Biochemist: The target is a MaoC family dehydratase from Alphaproteobacteria: MELRSDVPKIWNYAAFEEGQDLGTSMLSIDDAKLRLWAAIFDRPYCAAKRQPSNSLLISVMMEAYLFVAQPRPPGNIHAGQKLHLSGRAPRMDEALIVTTRVTKKEERKGRKWLTFESRIVSGGDALLTGEILTIWAE

The starting minibinder is: DDDDWYDLEDLLRDPSPDSREIFIAIIIGQAPPFGLSSEYIDDVAERIKKSLPLDDELKEALDKAFKKLKDAIFGR

Backbone model:
Amino acid sequence: MELRSDVPKIWNYAAFEEGQDLGTSMLSIDDAKLRLWAAIFDRPYCAAKRQPSNSLLISVMMEAYLFVAQPRPPGNIHAGQKLHLSGRAPRMDEALIVTTRVTKKEERKGRKWLTFESRIVSGGDALLTGEILTIWAE
Amino acid sequence: DDDDWYDLEDLLRDPSPDSREIFIAIIIGQAPPFGLSSEYIDDVAERIKKSLPLDDELKEALDKAFKKLKDAIFGR
């Protein structure tokens, strides 16, 4: 885990710096996530053929990003999403290393824009790069 | 690259299974660890309605998607 020099009492807009590395999380796709996906999308769950869909990487990305950006004010807006999937499918229970950084900070027309980048890597394979465009409430 | 942005309105308008799956993955990933609740999903719906100029068709699509999500999560 990469150490942060400071973790603020609250991640308001002013606390972020453009280019800042917010940290790294280790997550995995477990059986509970797979069963949840099957229930949500009306898919049969097969314990013998457990293949996570690529969309679970997106959920893992969001979870990791919000973990490193906590606590935060209520009312933030997820305004946009850029996704680049490498094509290698995720596997059950593999360690997913998610690193998140601030790539852009811009105040424009009274709105506090922040763009984050999260990257998921496992076993040296890049699985997902996501850009998360937000309007920060405070 | 720069033209690859998905905004939430575009995901809601696109009826394809992939767009719907991406949208739901974003919503589920934003829930706090023990916070997938009906209240959380309603709060997200309110935030989307406030942030986007949704017409009646898109508001209905949002309500349907979130009802389906709540039914799947809470066994309803």

Structural biologist: All structures and binding outcomes here are computer predictions, not measurements.

Biochemist: Briefly, what does E21D + A25L in the binder do to binding?

Structural biologist: It impairs predicted binding. Both mutations lie in helix 2, shortening an acid and enlarging a small hydrophobic residue. Neither the mutant nor the starting design, our template, has a reliable placement on the target, so contacts cannot explain the loss.

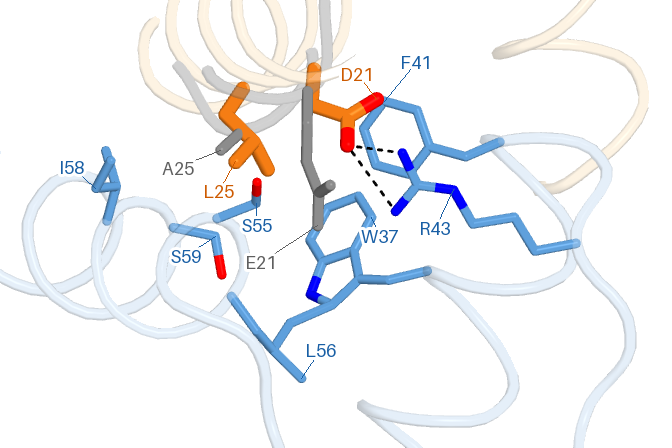
Binder mutations E21D + A25L with target W37, F41, R43 and S55; old side chains are gray, new ones orange and target residues blue. The close-ups each come from a single predicted structure, whose polar contacts are dashed; some don't hold up in repeat predictions, and the text doesn't count them.

Biochemist: Should I prioritize D1N + I24V when choosing which binders to make?

Structural biologist: No particular reason to; predicted binding is about the same. The N-terminal residue loses its acid, helix 2 loses a methyl group, and the binding mode remains uncertain.

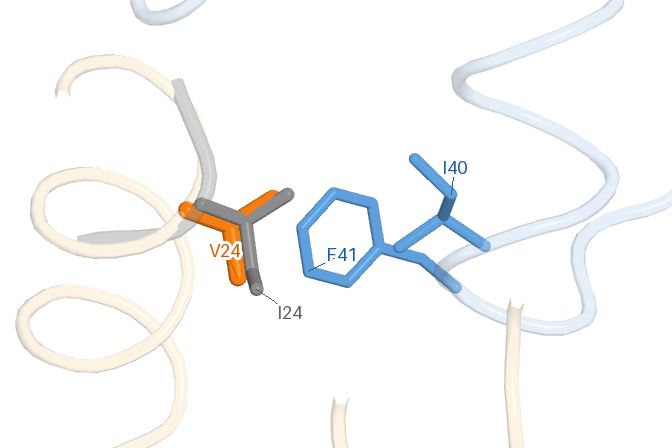
Binder mutation I24V with target I40 and F41.

Biochemist: Would E21S + A25L + G29Y be preferred over the template?

Structural biologist: No, the template is predicted to bind better. Helix 2 loses a charge and gains two bulky side chains. Crowding is conceivable, but there is no trustworthy complex to check it against.

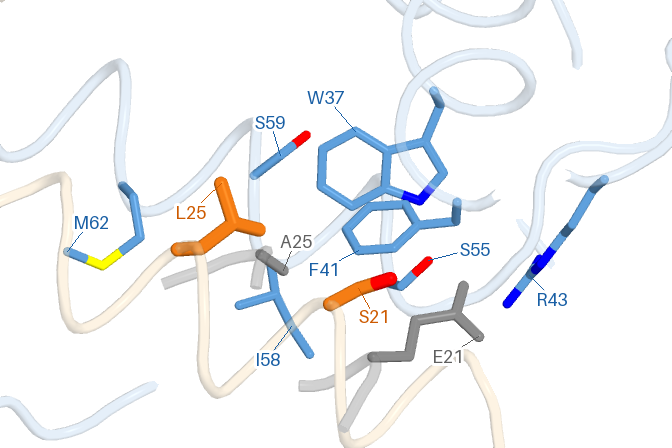
Binder mutations E21S + A25L with target W37, R43, S55 and M62.

Biochemist: How does D2N + I73V affect binding?

Structural biologist: It has little predicted effect. An acid in the N-terminal loop becomes an amide and a hydrophobic residue in helix 4 shrinks, without settling where the binder sits.

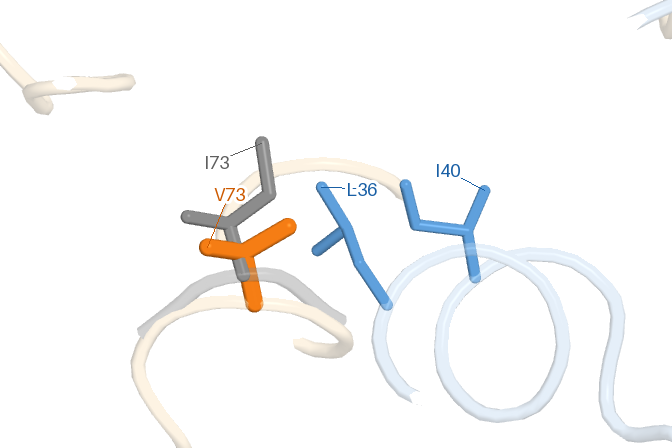
Binder mutation I73V with target L36 and I40.

Biochemist: Does D2N + K68A deserve priority?

Structural biologist: Not especially; computed binding hardly moves. The same loop mutation now accompanies the loss of a positive charge in helix 4, and the docking is still unresolved.

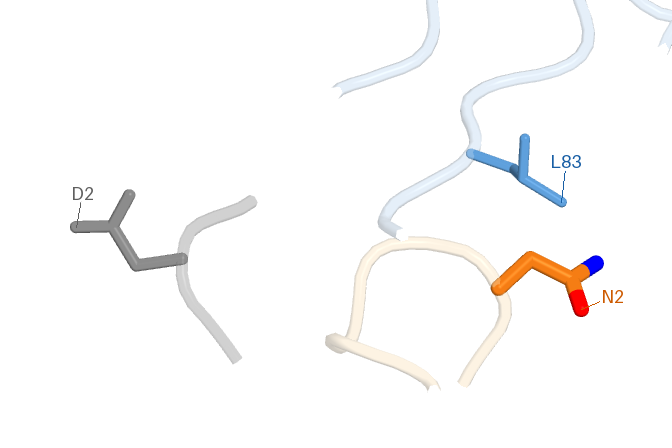
Binder mutation D2N with target L83, the old binder overlaid on the new pose.

Biochemist: Would E21Q + A25W + I28Q engage the target better than the template?

Structural biologist: No, the prediction favors the template. Helix 2 loses an acid, gains a large indole and trades a hydrophobic side chain for a polar one. Any of these could hurt, and no dependable contacts tell them apart.

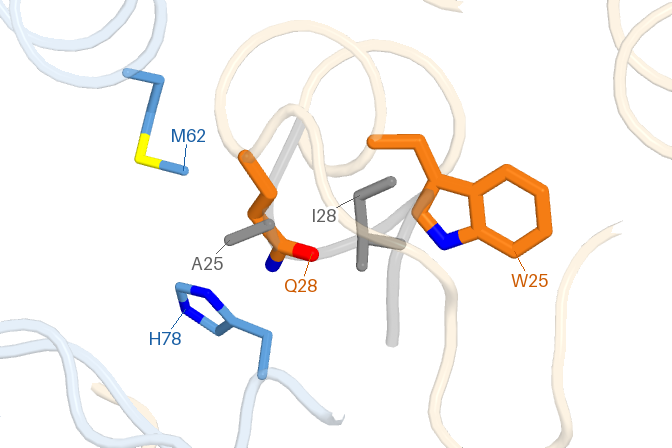
Binder mutations A25W + I28Q with target M62 and H78, the old binder overlaid on the new pose.

Biochemist: In short, D7F + E21D + A25L and binding?

Structural biologist: Binding is predicted to weaken. The helix 2 pair is unfavorable without D7F, and swapping an acid for an aromatic ring in strand 1 neither rescues it nor defines an interface.

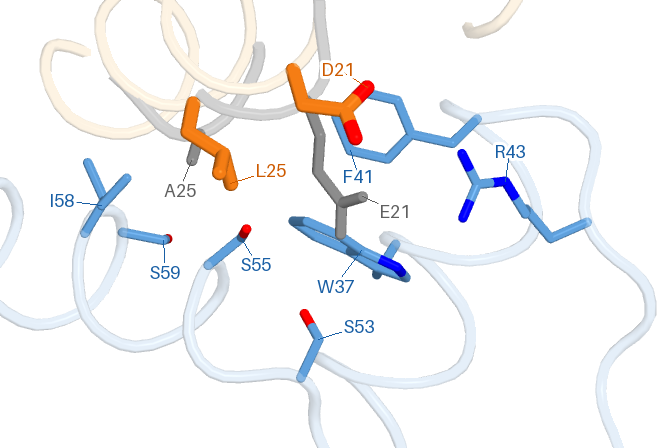
Binder mutations E21D + A25L with target W37, R43, S53 and S55.

Biochemist: Should I put D2S + D4E high on my list?

Structural biologist: There is no particular reason; expected binding is much the same. The loop loses an acid, while position 4 in strand 1 keeps its negative charge on a longer side chain. The placement stays doubtful.

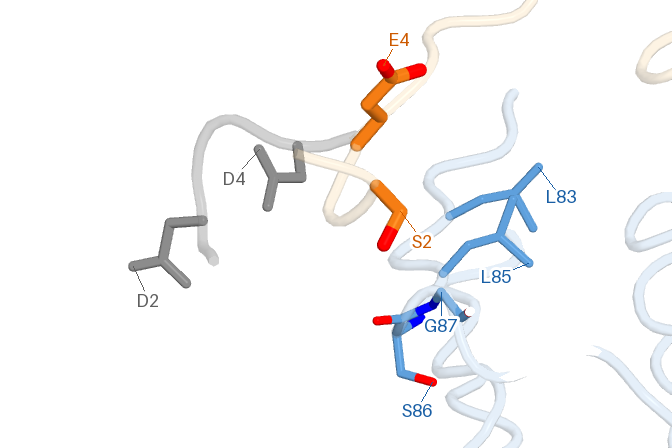
Binder mutations D2S + D4E with target L83, L85, S86 and G87, the old binder overlaid on the new pose.

Biochemist: Is D4E + I26R preferable to the template?

Structural biologist: No, the template has better modelled binding. Since D4E is tolerated alongside D2S, I suspect I26R, which puts a charge at a hydrophobic position in helix 2. That is an inference without reliable contacts behind it.

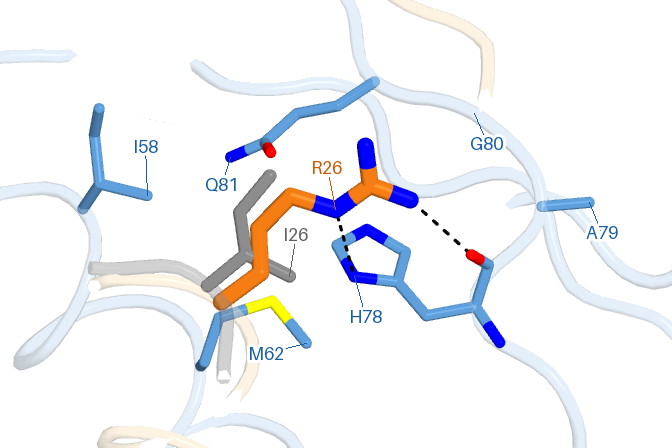
Binder mutation I26R with target I58, M62, H78 and Q81.

Biochemist: What does D2A + A25S do to binding?

Structural biologist: Essentially nothing, by prediction, and the interface remains undefined. Serine keeps position 25 small, whereas the mutants with leucine or tryptophan there all fare worse. That suggests a size limit, although each of those also changes the binder's E21.

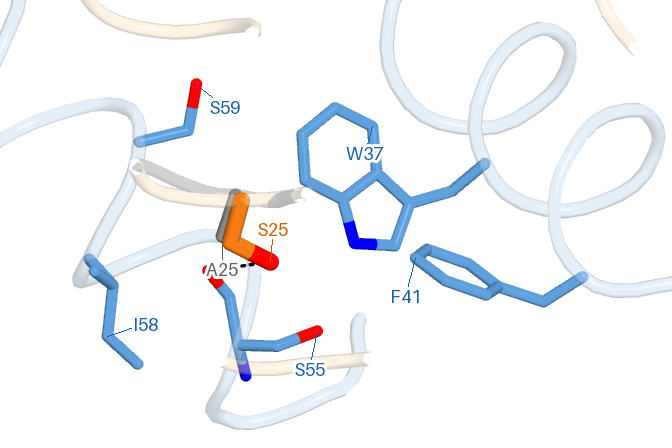
Binder mutation A25S with target W37, S55 and I58.

Biochemist: Should I prioritize I24L + G29E + R47E?

Structural biologist: No, deprioritize it; predicted binding falls. It reshapes a hydrophobic side chain and adds an acid in helix 2, and reverses a charge in helix 3. With no credible docking, the cause stays open.

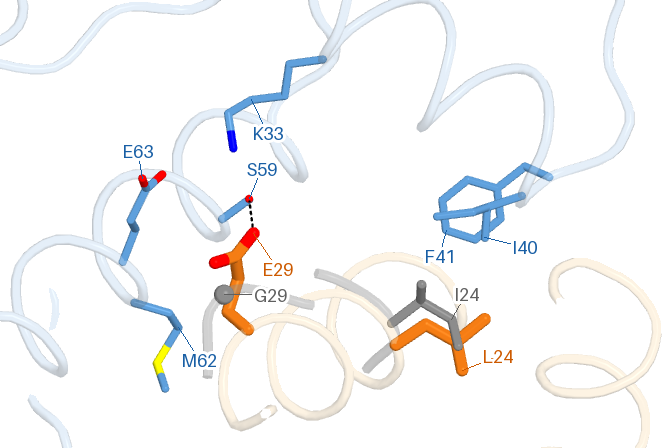
Binder mutations I24L + G29E with target I40, F41, M62 and E63.

Biochemist: Would you choose E21N + K68N + L69V over the template?

Structural biologist: No, the template is expected to bind better. Helix 4 loses a charge and some hydrophobic bulk, and the binder's E21 is replaced again. Every mutant lacking that glutamate does worse, but none isolates it or offers firm contacts.

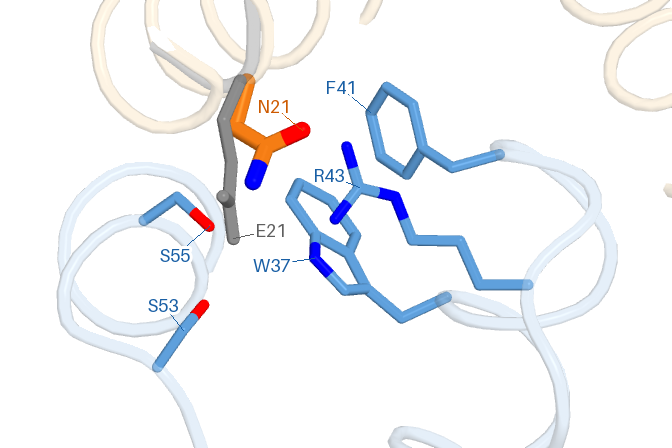
Binder mutation E21N with target F41, R43, S53 and S55.

Biochemist: Briefly, K68D + A72V and binding?

Structural biologist: No appreciable effect is predicted. Reversing a charge and adding bulk in helix 4 leaves the binder's position uncertain, and the starting design is still the template.

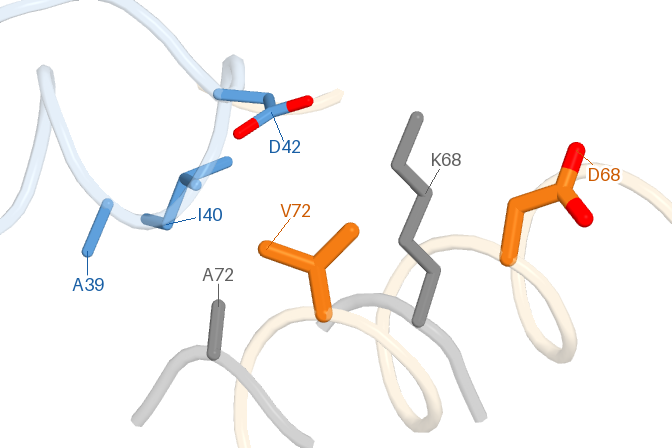
Binder mutations K68D + A72V with target A39, I40 and D42.

Biochemist: Is D1N + D4K one to prioritize?

Structural biologist: Yes; predicted binding rises greatly, and this becomes the template. Where there was no reliable placement, K4 in the binder's strand 1 now forms a backbone-to-backbone hydrogen bond with target L85, in the manner of paired strands. Binder N1 brushes the target loop at S86 and G87.

That bond does not use the lysine side chain, so the contacts only partly explain the gain. Making this very acidic terminus less negative may favor pairing. D1N changes little alongside I24V, which points toward D4K, but the two could act together.

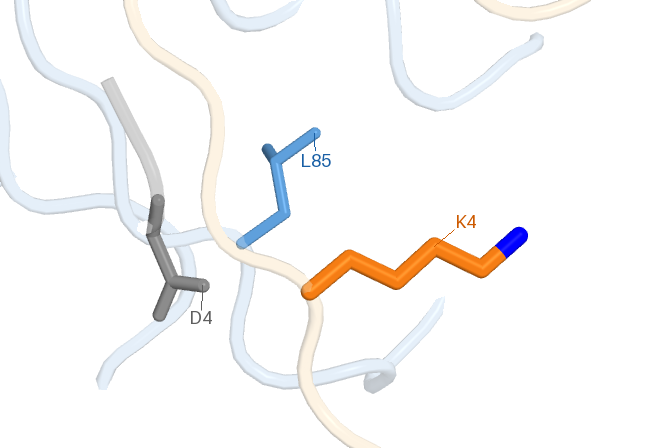
Binder mutation D4K with target L85, the old binder overlaid on the new pose.

Biochemist: Would adding F34L + L52H be preferred over this template?

Structural biologist: Yes, it is predicted to bind better, and both loop mutations carry forward. Binder L52 has no persistent target contact, whereas the polar H52 hydrogen-bonds to the backbone of target H78. At position 34, a glancing contact with target E63 gives way to equally light ones with L66 and Q70.

Elsewhere, binder D7 gains a salt bridge to target K82, and binder I26 and I28 settle against target M62 and W37, respectively. Binder E21 loses its hydrogen bond to target S53, and binder Q30 and P32 lose their packing against target H78 and L66. The benefit may come from the new histidine bond or from this wider adjustment.

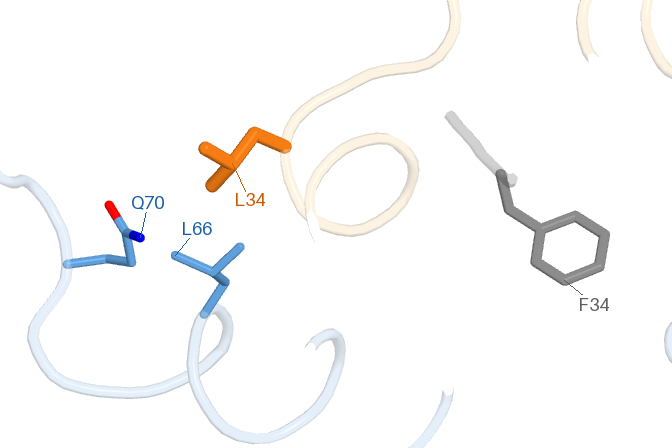
Binder mutation F34L with target L66 and Q70, the old binder overlaid on the new pose.

Biochemist: What does D3P + P32L + K68N do to binding?

Structural biologist: It improves predicted binding, and all three join the template. In the binder's N-terminal loop, P3 still rests against target S86 but gives up the aspartate's hydrogen bond and packing with target H84. Binder L32 grazes target L36, S59 and E63, where the loop's proline has no lasting contact.

In helix 4, N68 keeps the packing against target I40 and exchanges a salt bridge with target D42 for hydrogen bonds to the backbone of A39 and I40. An amide suits exposed backbone near a helix end, and proline may steady the terminus, but no single mutation can take the credit. K68N also appears in the unfavorable E21N + K68N + L69V, so context may matter.

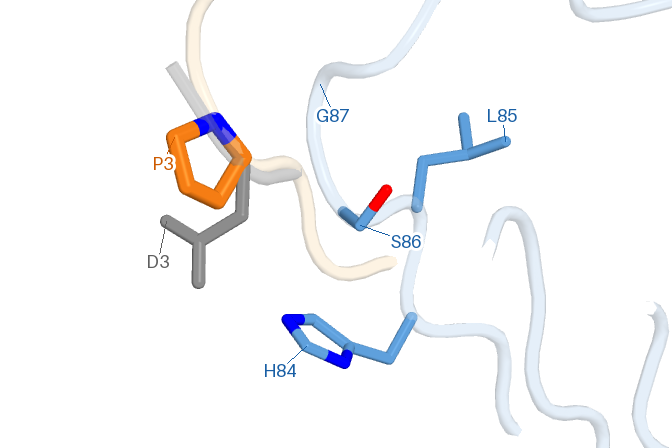
Binder mutation D3P with target H84, L85, S86 and G87.

Biochemist: Should I prioritize N1D + I24V + L32D?

Structural biologist: No; predicted binding falls sharply, so the template stays. Binder N1 packs against target G87 and shares a backbone hydrogen bond with it, while D1 only skims S86 and G87. Binder D32 brings a negative charge close to target E63, which probably repels it. Binder H52 also loses its bond to target H78, although binder Q30 gains packing there.

Binder V24 still leans on target F41, as the isoleucine does, and I24V is tolerated alongside D1N. The two new acids are therefore the likelier causes.

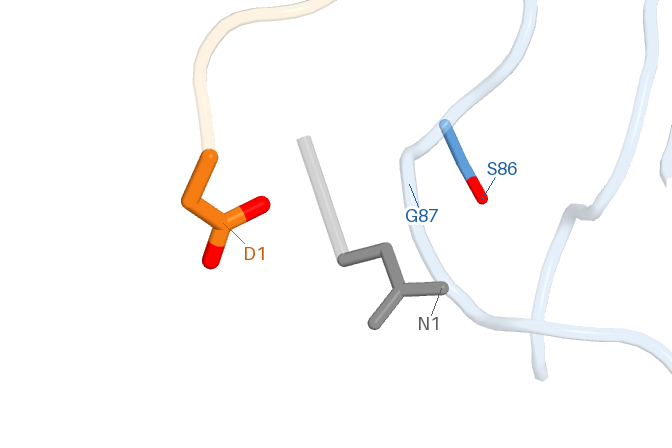
Binder mutation N1D with target S86 and G87, the old binder overlaid on the new pose.

Biochemist: Which design is best overall?

Structural biologist: The one carrying D1N + D3P + D4K + P32L + F34L + L52H + K68N. It has a confidently modelled interface and is predicted to bind far better than the start.

Its sequence is: NDPKWYDLEDLLRDPSPDSREIFIAIIIGQALPLGLSSEYIDDVAERIKKSHPLDDELKEALDKAFKNLKDAIFGR

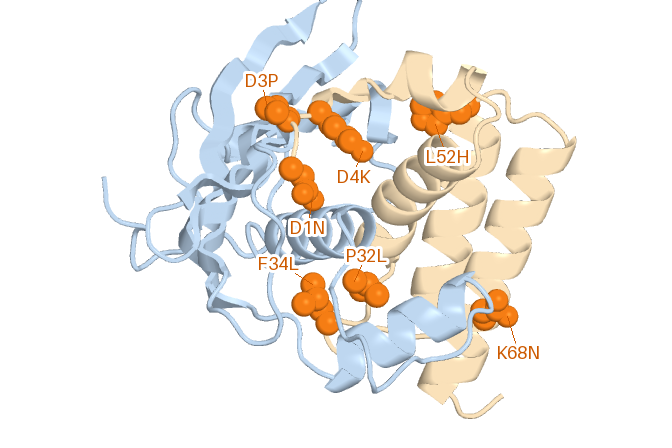
The final complex, with the target pale blue, the binder pale orange and side chains that differ from the start as orange spheres.

Biochemist: What does this target want from a binder?

Structural biologist: The predictions favor backbone pairing along the target's strand and adjoining loop, with binder N1, K4, Y6 and L8 bonded to target G87, L85, L83 and Q81, respectively. Side chains reinforce it: the binder's aromatic W5 lies against target H84, its Y6 against L83 and L85, and its acidic D7 pairs with target K82.

They also favor a largely hydrophobic face on helix 2. Binder I22, I24, I26 and I28 cover target I58, F41, M62 and W37, respectively. The small binder A25 fits against target W37, S55 and I58, and binder E21 reaches target R43 with a salt bridge and S55 with a hydrogen bond. In helix 4, hydrophobic L69 meets target L36 and I40, and positive K64 pairs with target D42. Polar side chains supply further hydrogen bonds, from binder Q30 and H52 to target H78, and from binder N68 to the backbone of target A39 and I40.

Because the mutations come in groups, what to avoid is inferred. On the binder, the predictions argue against acids at positions 1, 4 and 32, bulk at 25, arginine at 26 and replacing E21.